Side-chain swaps in a nanobody against 6-carboxy-5,6,7,8-tetrahydropterin synthase

The target is 6-carboxy-5,6,7,8-tetrahydropterin synthase from Jeotgalicoccus: MNINDVKPPAEFKYFEEQVTIHKHFSFICDNRIFFSNTAFKDLKNHHYSFSIEISSPVNALGLATDFHLIDKIYDEEIGIKLDNCLLNETLPEMNTTAENISYWLFEELSARLPENDVLLKVTLYENPRQGVTITKQMTLHKFT

The starting nanobody, numbered sequentially along its chain, is: EVQLVESGGGLVQAGGSLRLSCVASGISIGNDLVAWYRQPPGNERDWVATIESSGTKYADSVKGRFTVSRDNAKNTLYLQMNSLEPEDTATYYCWDMNNGIWGQGTLVTVSS

The predicted pose of the binder on its target:
């Protein structure tokens, strides 16, 4: 059988539960990170990458949330504050550490996902050897 | 076994060109976020280029001179390096974010 001979199945649905879908993103930015009122580190043209995990229902066609929809949310609403930006300017007034950026990403993505999707995890890599993970469980508490 | 293997490094004169390859085995890189990094002698590993589903990204120092691409049929990541400068001298590494793995590196030396 050649792939070109493949026809639609008589029944599309096979699995009726949730899946965890994964997406990976990167951005390039400038960022000043403070270690005290007088000590800081400047990251210029710095490459961050991050991954997300989303619990998503499988629809009648056997599909979870479209990966292109997730790309669109990132590109239009989140990445515009990150990619080719000075993070100290575009993000909330905070120390723009990997920890705080990870939490910000979690909150912004959670607010924008489709109703039945649940953001489970964000992992931000400052470089490929070092990263920070925020999970949904970690965000369920109030902190001030 | 899961691995990335870089090749194509060597000695080249300034203004020359070189094409690096990164062959993946034990994993598929076709839909992954994969990147090139380089480590100049005595320095930290610097980002060079990334290819992902949304496109390609380049460090300012290489933009317009380097092109990242991949051939999914060969499970291979490429870096075409043109107009090479002595400052491009480094060990070049490929990295697959989805699987969290690095290659062994390939040395590029650009002579003045």
């Amino acid at each position: 059988m050649n792939i070109n001979d493949v026809k639609p199945p008589a029944e599309f649905k096979y699995f009726e539960e949730q899946v965890t879908i994964h997406k990976h993103f990167s951005f390039i930015c400038d960022n000043r990170i403070f270690f005290s009122n007088t000590a800081f580190k400047d990251l210029k043209n710095h490459h961050y990458s991050f991954s997300i995990e989303i619990s998503s229902p499988v629809n009648a066609l056997g599909l979870a949330t479209d990966f292109h929809l997730i790309d669109k949310i990132y590109d239009e609403e989140i990445g515009i504050k990150l990619d080719n930006c000075l993070l100290n300017e575009t993000l909330p007034e905070m120390n723009t550490t990997a920890e705080n950026i990870s939490y910000w990403l979690f909150e912004e993505l959670s607010a924008r996902l489709p109703e039945n999707d649940v953001l489970l995890k964000v992992t931000l890599y400052e470089n490929p050897r070092q990263g920070v993970t925020i999970t949904k469980q970690m965000t369920l508490h109030k902190f001030t | 076994e899961v691995q990335l293997v870089e090749s194509g490094g060597g000695l080249v004169q300034a203004g020359g060109s070189l094409r690096l390859s990164c062959v993946a085995s034990g994993i598929s890189i076709g839909n992954d976020l994969v990147a090139w990094y380089r480590q100049p002698p005595g320095n930290e590993r610097d980002w060079v280029a990334t290819i992902e589903s949304s496109g390609t990204k380049y460090a300012d120092s290489v933009k317009g001179r380097f092109t990242v691409s991949r051939d999914n049929a060969k499970n291979t990541l490429y870096l075409q390096m043109n107009s090479l400068e002595p400052e491009d001298t480094a060990t070049y590494y490929c990295w697959d974010m989805n699987n969290g793995i690095w290659g062994q590196g390939t040395l590029v030396t650009v002579s003045s």

All structures and binding effects here are computed rather than measured, so they may be mistaken.

What does Gly100Lys do in the nanobody's CDR3? Predicted affinity increases greatly. Glycine has no lasting contact with the target, whereas lysine grazes target Tyr125, and binder Leu33 now also rests against target Ser26. These small additions hardly explain so large a gain. The mutant becomes the running best.

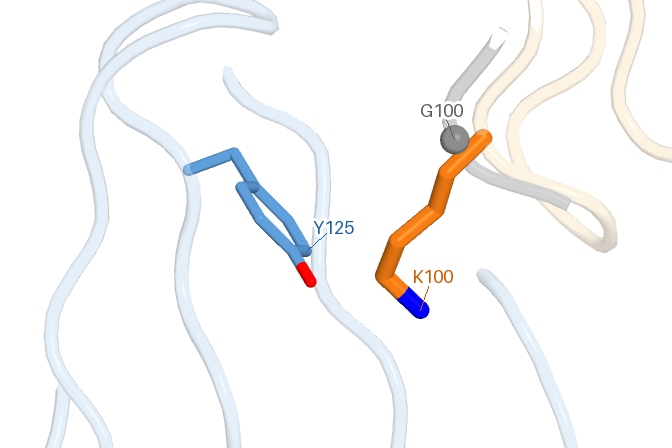
Gly100Lys beside target Tyr125, with the old side chain gray, the new one orange and target residues blue, as in all the close-ups. Only one of the repeated predictions is pictured each time, with dashes for its possible hydrogen bonds; the text follows the consensus of the predictions, so the two can differ.

How about Thr50Tyr, in CDR2? This swap is predicted to be strongly deleterious. Threonine hydrogen-bonds to His47 on a target strand, and with tyrosine no reliable binding arrangement emerges. Tyrosine also has a hydroxyl, but at the end of a bulky ring that probably cannot fit the same space. Thr50 stays.

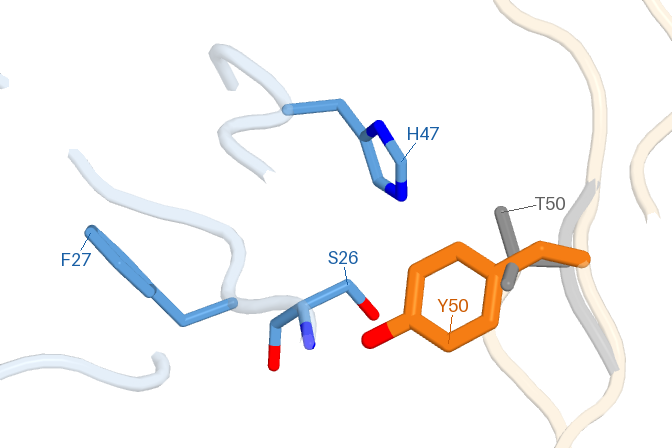
Thr50Tyr laid onto the earlier design's pose, with target Ser26, Phe27 and His47.

What happens with Leu33Ile/Glu52Arg/Lys100His? The modelled interaction gets much weaker, and the nanobody's placement becomes uncertain. In the running best, Leu33 in CDR1 lies against target His24, Phe25 and Ser26, Glu52 in CDR2 hydrogen-bonds to Ser26, and Lys100 grazes Tyr125. Altered branching, a reversed charge or a shorter side chain could each be responsible, and all are discarded.

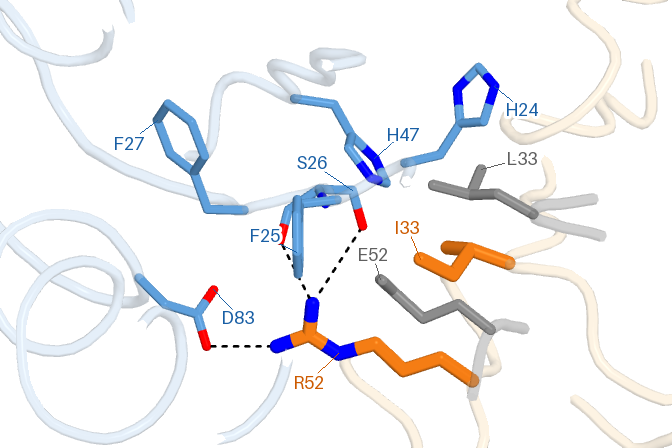
Leu33Ile and Glu52Arg, with target His24, Phe25, Ser26, Phe27, His47 and Asp83.

And if Lys100Glu reverses the charge in CDR3? It is expected to reduce affinity. Glutamate forms a hydrogen bond to target Tyr125, which lysine only brushes, so the contacts do not explain the loss. An added hydrogen bond need not improve a design, perhaps because burying a charge carries its own cost. Lysine is kept.

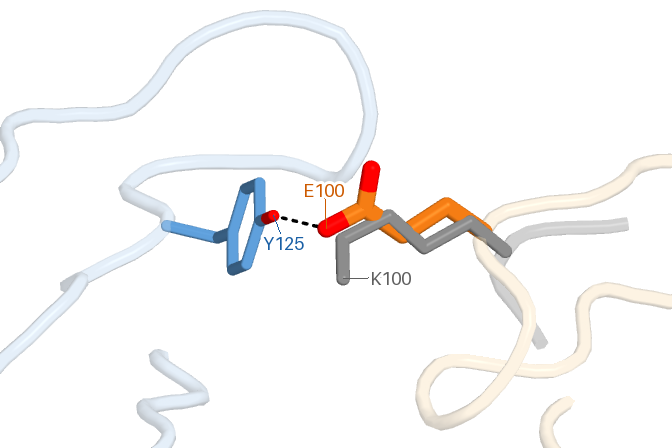
Lys100Glu beside target Tyr125.

Where does Ala59Ser/Asn98Leu/Lys100Arg lead? Predicted affinity decreases sharply, with no dependable model of the complex. Binder Ala59 and Lys100 have only glancing contacts, with target Asn45 and Tyr125 respectively, while Asn98 in CDR3 both presses against and hydrogen-bonds to target His24. Leucine cannot make that bond, which makes it a suspect, though no swap is isolated. None is retained.

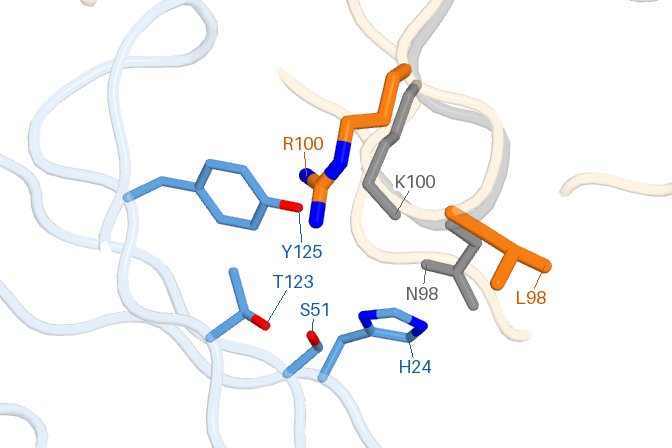
Lys100Arg and Asn98Leu laid onto the earlier design's pose, with target His24, Ser51, Thr123 and Tyr125.

What should we expect from Leu33Met/Ser53Gly/Ser54Asp? The combination is predicted to be highly deleterious, and it yields no trustworthy placement. Methionine replaces the leucine on the target's His24 to Ser26 strand. In CDR2, glycine removes a serine that skims target Lys23 and Asp71, and aspartate replaces one with no stable partner. Added flexibility or a negative charge near Asp71 might hurt. The running best stands.

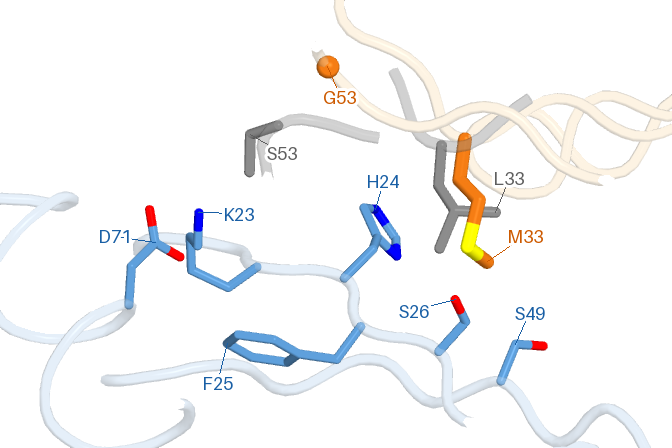
Leu33Met and Ser53Gly, with target Lys23, His24, Phe25, Ser26, Ser49 and Asp71.

How does Leu33Thr/Ser53Tyr/Lys57Ile fare? It is expected to reduce affinity severely, and the complex cannot be modelled with confidence. Threonine offers less nonpolar surface than Leu33 to the target strand, tyrosine adds bulk where Ser53 skims the surface, and isoleucine shortens and neutralizes CDR2's Lys57, which leans on target Ile28. The blame cannot be apportioned, and the mutant is dropped.

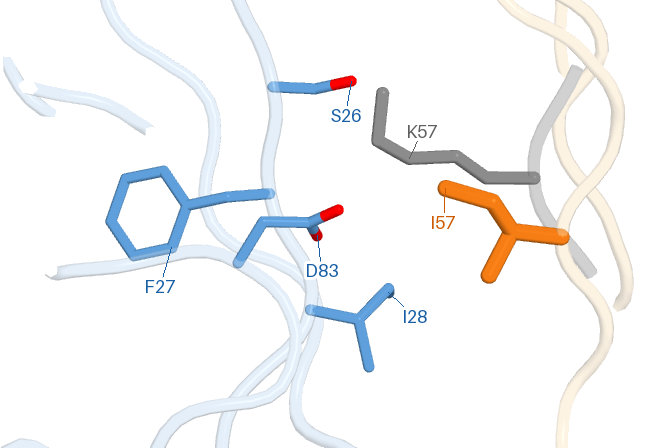
Lys57Ile, with target Ser26, Phe27, Ile28 and Asp83.

What does Met97Lys do by itself? The modelled interaction becomes far weaker. This CDR3 methionine nestles among His24, Ser49, Phe50, Ser51 and Tyr125 on the target's strands, and with lysine there is no convincing fit. Both side chains are long and flexible, so the likely problem is putting a charge where it would lose access to water. Met97 remains.

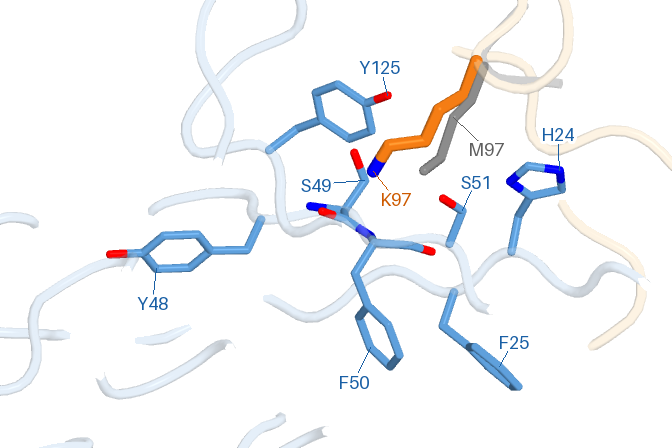
Met97Lys laid onto the earlier design's pose, with target His24, Phe25, Tyr48, Ser49, Phe50, Ser51 and Tyr125.

What about Gly30Ser/Asn31Tyr/Asn99His? Together they are predicted to be about neutral. Neither the CDR1 positions, 30 and 31, nor position 99 in CDR3 holds a persistent target contact before or after. Even aromatic rings seem to add little without a partner, and these swaps are not carried forward.

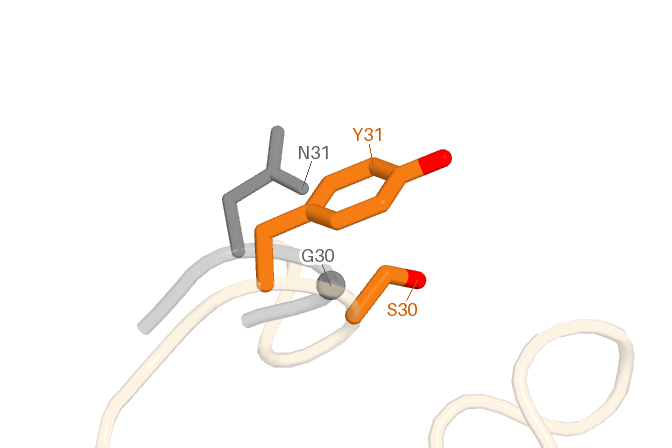
Gly30Ser and Asn31Tyr, with no target residue close enough to draw.

How does the design respond to Trp95Leu, at the base of CDR3? Predicted affinity decreases. Leucine still meets Pro128 in a target loop, as tryptophan does, but other contacts shift. Binder Met97 loses His24, Ser49 and Phe50 and picks up His47, while binder Lys57 gains Phe27. The broad tryptophan ring may therefore help seat the interface beyond its own contact. It stays.

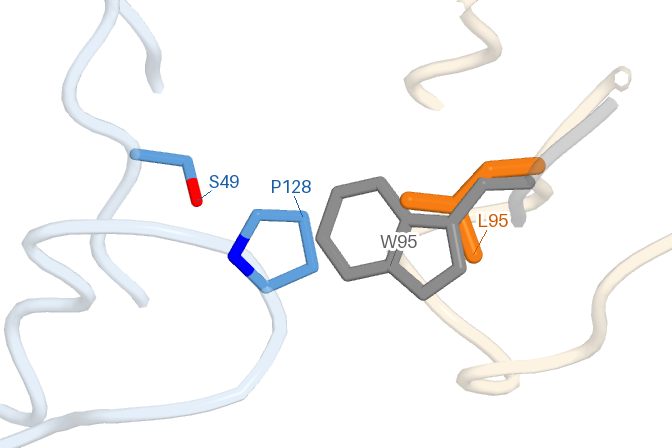
Trp95Leu, with target Ser49 and Pro128.

What comes of Ser54Arg in CDR2? This swap is expected to enhance affinity. Where serine has no regular partner, arginine lies against target Phe25 and Tyr74 and forms a salt bridge with Asp75, on the same helix as Tyr74. Binder Lys57 also gains a salt bridge, to target Asp83. Arginine's reach and flat, positive tip plausibly suit this aromatic and acidic patch. This mutant is the new running best.

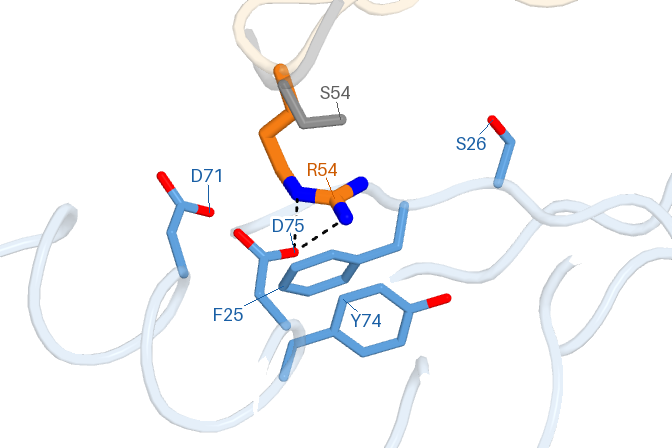
Ser54Arg, with target Phe25, Ser26, Asp71, Tyr74 and Asp75.

What follows from Arg54Tyr/Lys57Asn/Trp95Tyr? The modelled interaction gets much weaker, leaving the binding arrangement unresolved. Neutral side chains cannot make the salt bridges of Arg54 and Lys57 to target Asp75 and Asp83, and position 95 presents a smaller ring to Pro128. Any of these could contribute, and the running best is unchanged.

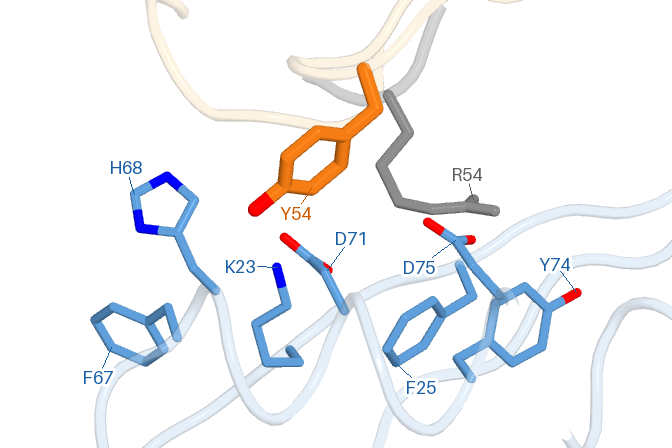
Arg54Tyr laid onto the earlier design's pose, with target Lys23, Phe25, Phe67, His68, Asp71, Tyr74 and Asp75.

And Leu33Tyr/Lys57Tyr/Tyr58Asn? A large decrease in affinity is predicted, with no credible placement. A ring at position 33 may crowd the target strand. Lys57, now lying along target Ser26 and Phe27, gives up the charge that pairs with Asp83, and binder Tyr58 loses the ring that brushes Ile28 and Asn45. These effects cannot be separated, and the mutant is set aside.

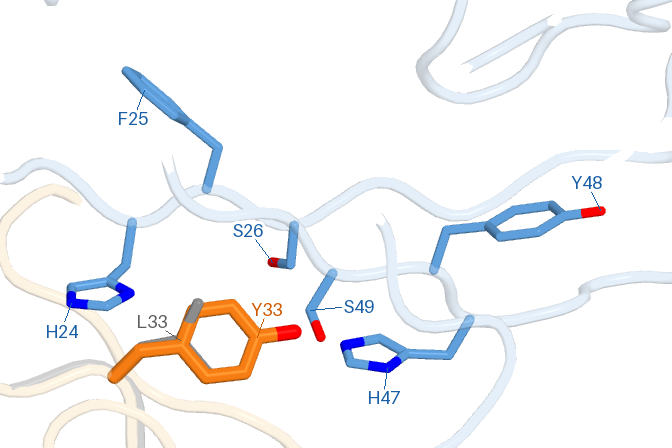
Leu33Tyr, with target His24, Phe25, Ser26, His47, Tyr48 and Ser49.

What does Gly30Ser do alone? Predicted affinity is essentially unchanged. Neither glycine nor serine consistently reaches the target from this part of CDR1, and the running best keeps its glycine.

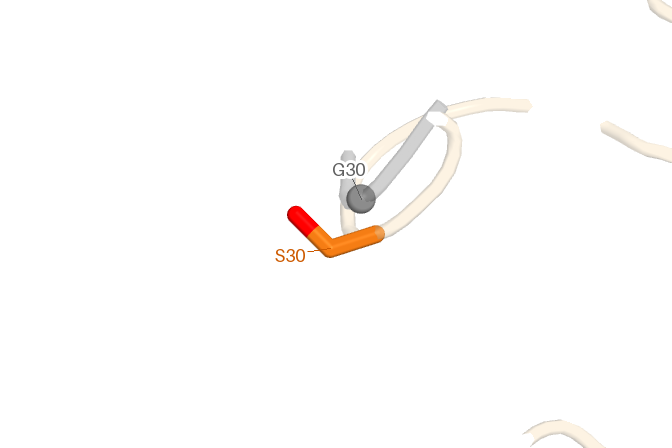
Gly30Ser, with no target residue near enough to show.

How about Gly30Ser/Val34Leu/Ser53Lys? This mutant is predicted to be beneficial. Positions 30 and 34 in CDR1 stay clear of the target. Ser53 has no lasting contact in the running best, but lysine reaches the target helix, hydrogen-bonding to His68 and resting against Asp71 in a salt bridge. Binder Tyr58 gains a backbone hydrogen bond to target Asn45, and Lys100 settles against Tyr125. Since Gly30Ser alone is neutral, Lys53 is the likeliest cause, although an indirect effect of Leu34 cannot be excluded. All three swaps are kept.

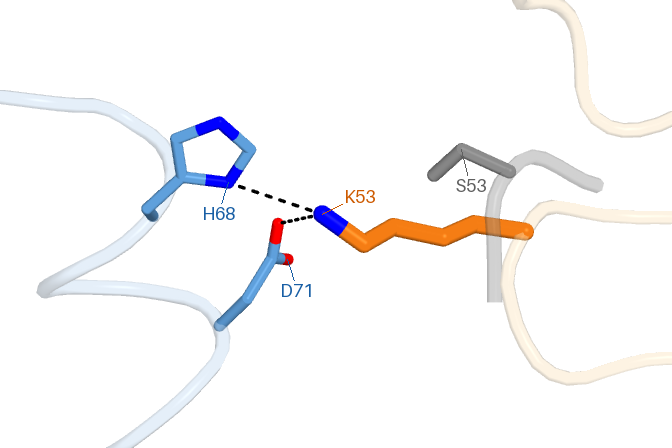
Ser53Lys, with target His68 and Asp71.

That mutant is the overall best, carrying Gly30Ser/Val34Leu/Ser53Lys/Ser54Arg/Gly100Lys. Its predicted affinity is far above the starting design's, though its modelled interface is only moderately certain.

Its sequence is: EVQLVESGGGLVQAGGSLRLSCVASGISISNDLLAWYRQPPGNERDWVATIEKRGTKYADSVKGRFTVSRDNAKNTLYLQMNSLEPEDTATYYCWDMNNKIWGQGTLVTVSS

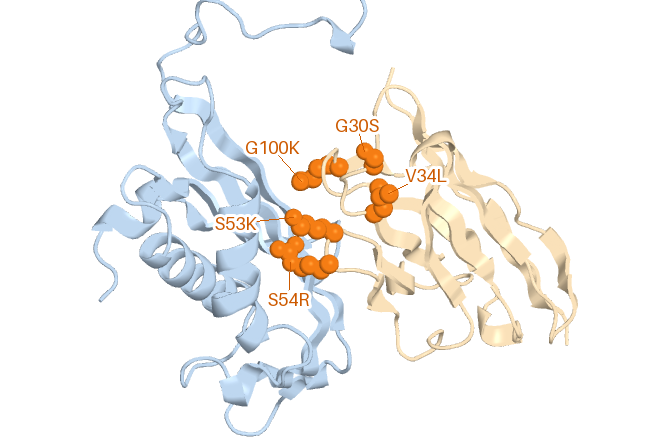
The whole final complex, with the target pale blue, the binder pale orange and side chains that differ from the start as orange spheres.

What, then, does this target want from a binder? Against its strands, the predictions favor uncharged packing from binder Met97 and Leu33, with a small hydrogen-bonding Thr50 facing target His47. Binder Glu52 and Asn98 meet Ser26 and His24, and framework Trp47 covers Ile28 and His47. At target Pro128, aromatic side chains are favored, with binder Trp95 joined by Tyr37 and Trp102. The support for Leu33, Glu52 and Asn98 is indirect, since they change only alongside other swaps, and the framework residues go untested.

The predictions also favor long, positive side chains in CDR2: Lys53 toward target His68 and Asp71, Arg54 toward Asp71, Tyr74 and Asp75, and Lys57 toward Asp83. At binder position 100, beside target Tyr125, lysine is preferred to glycine or glutamate. They argue against a buried charge at binder position 97, a bulky ring at 50, trading the ring at 95 for leucine, and probably stripping CDR2 of its positive charges.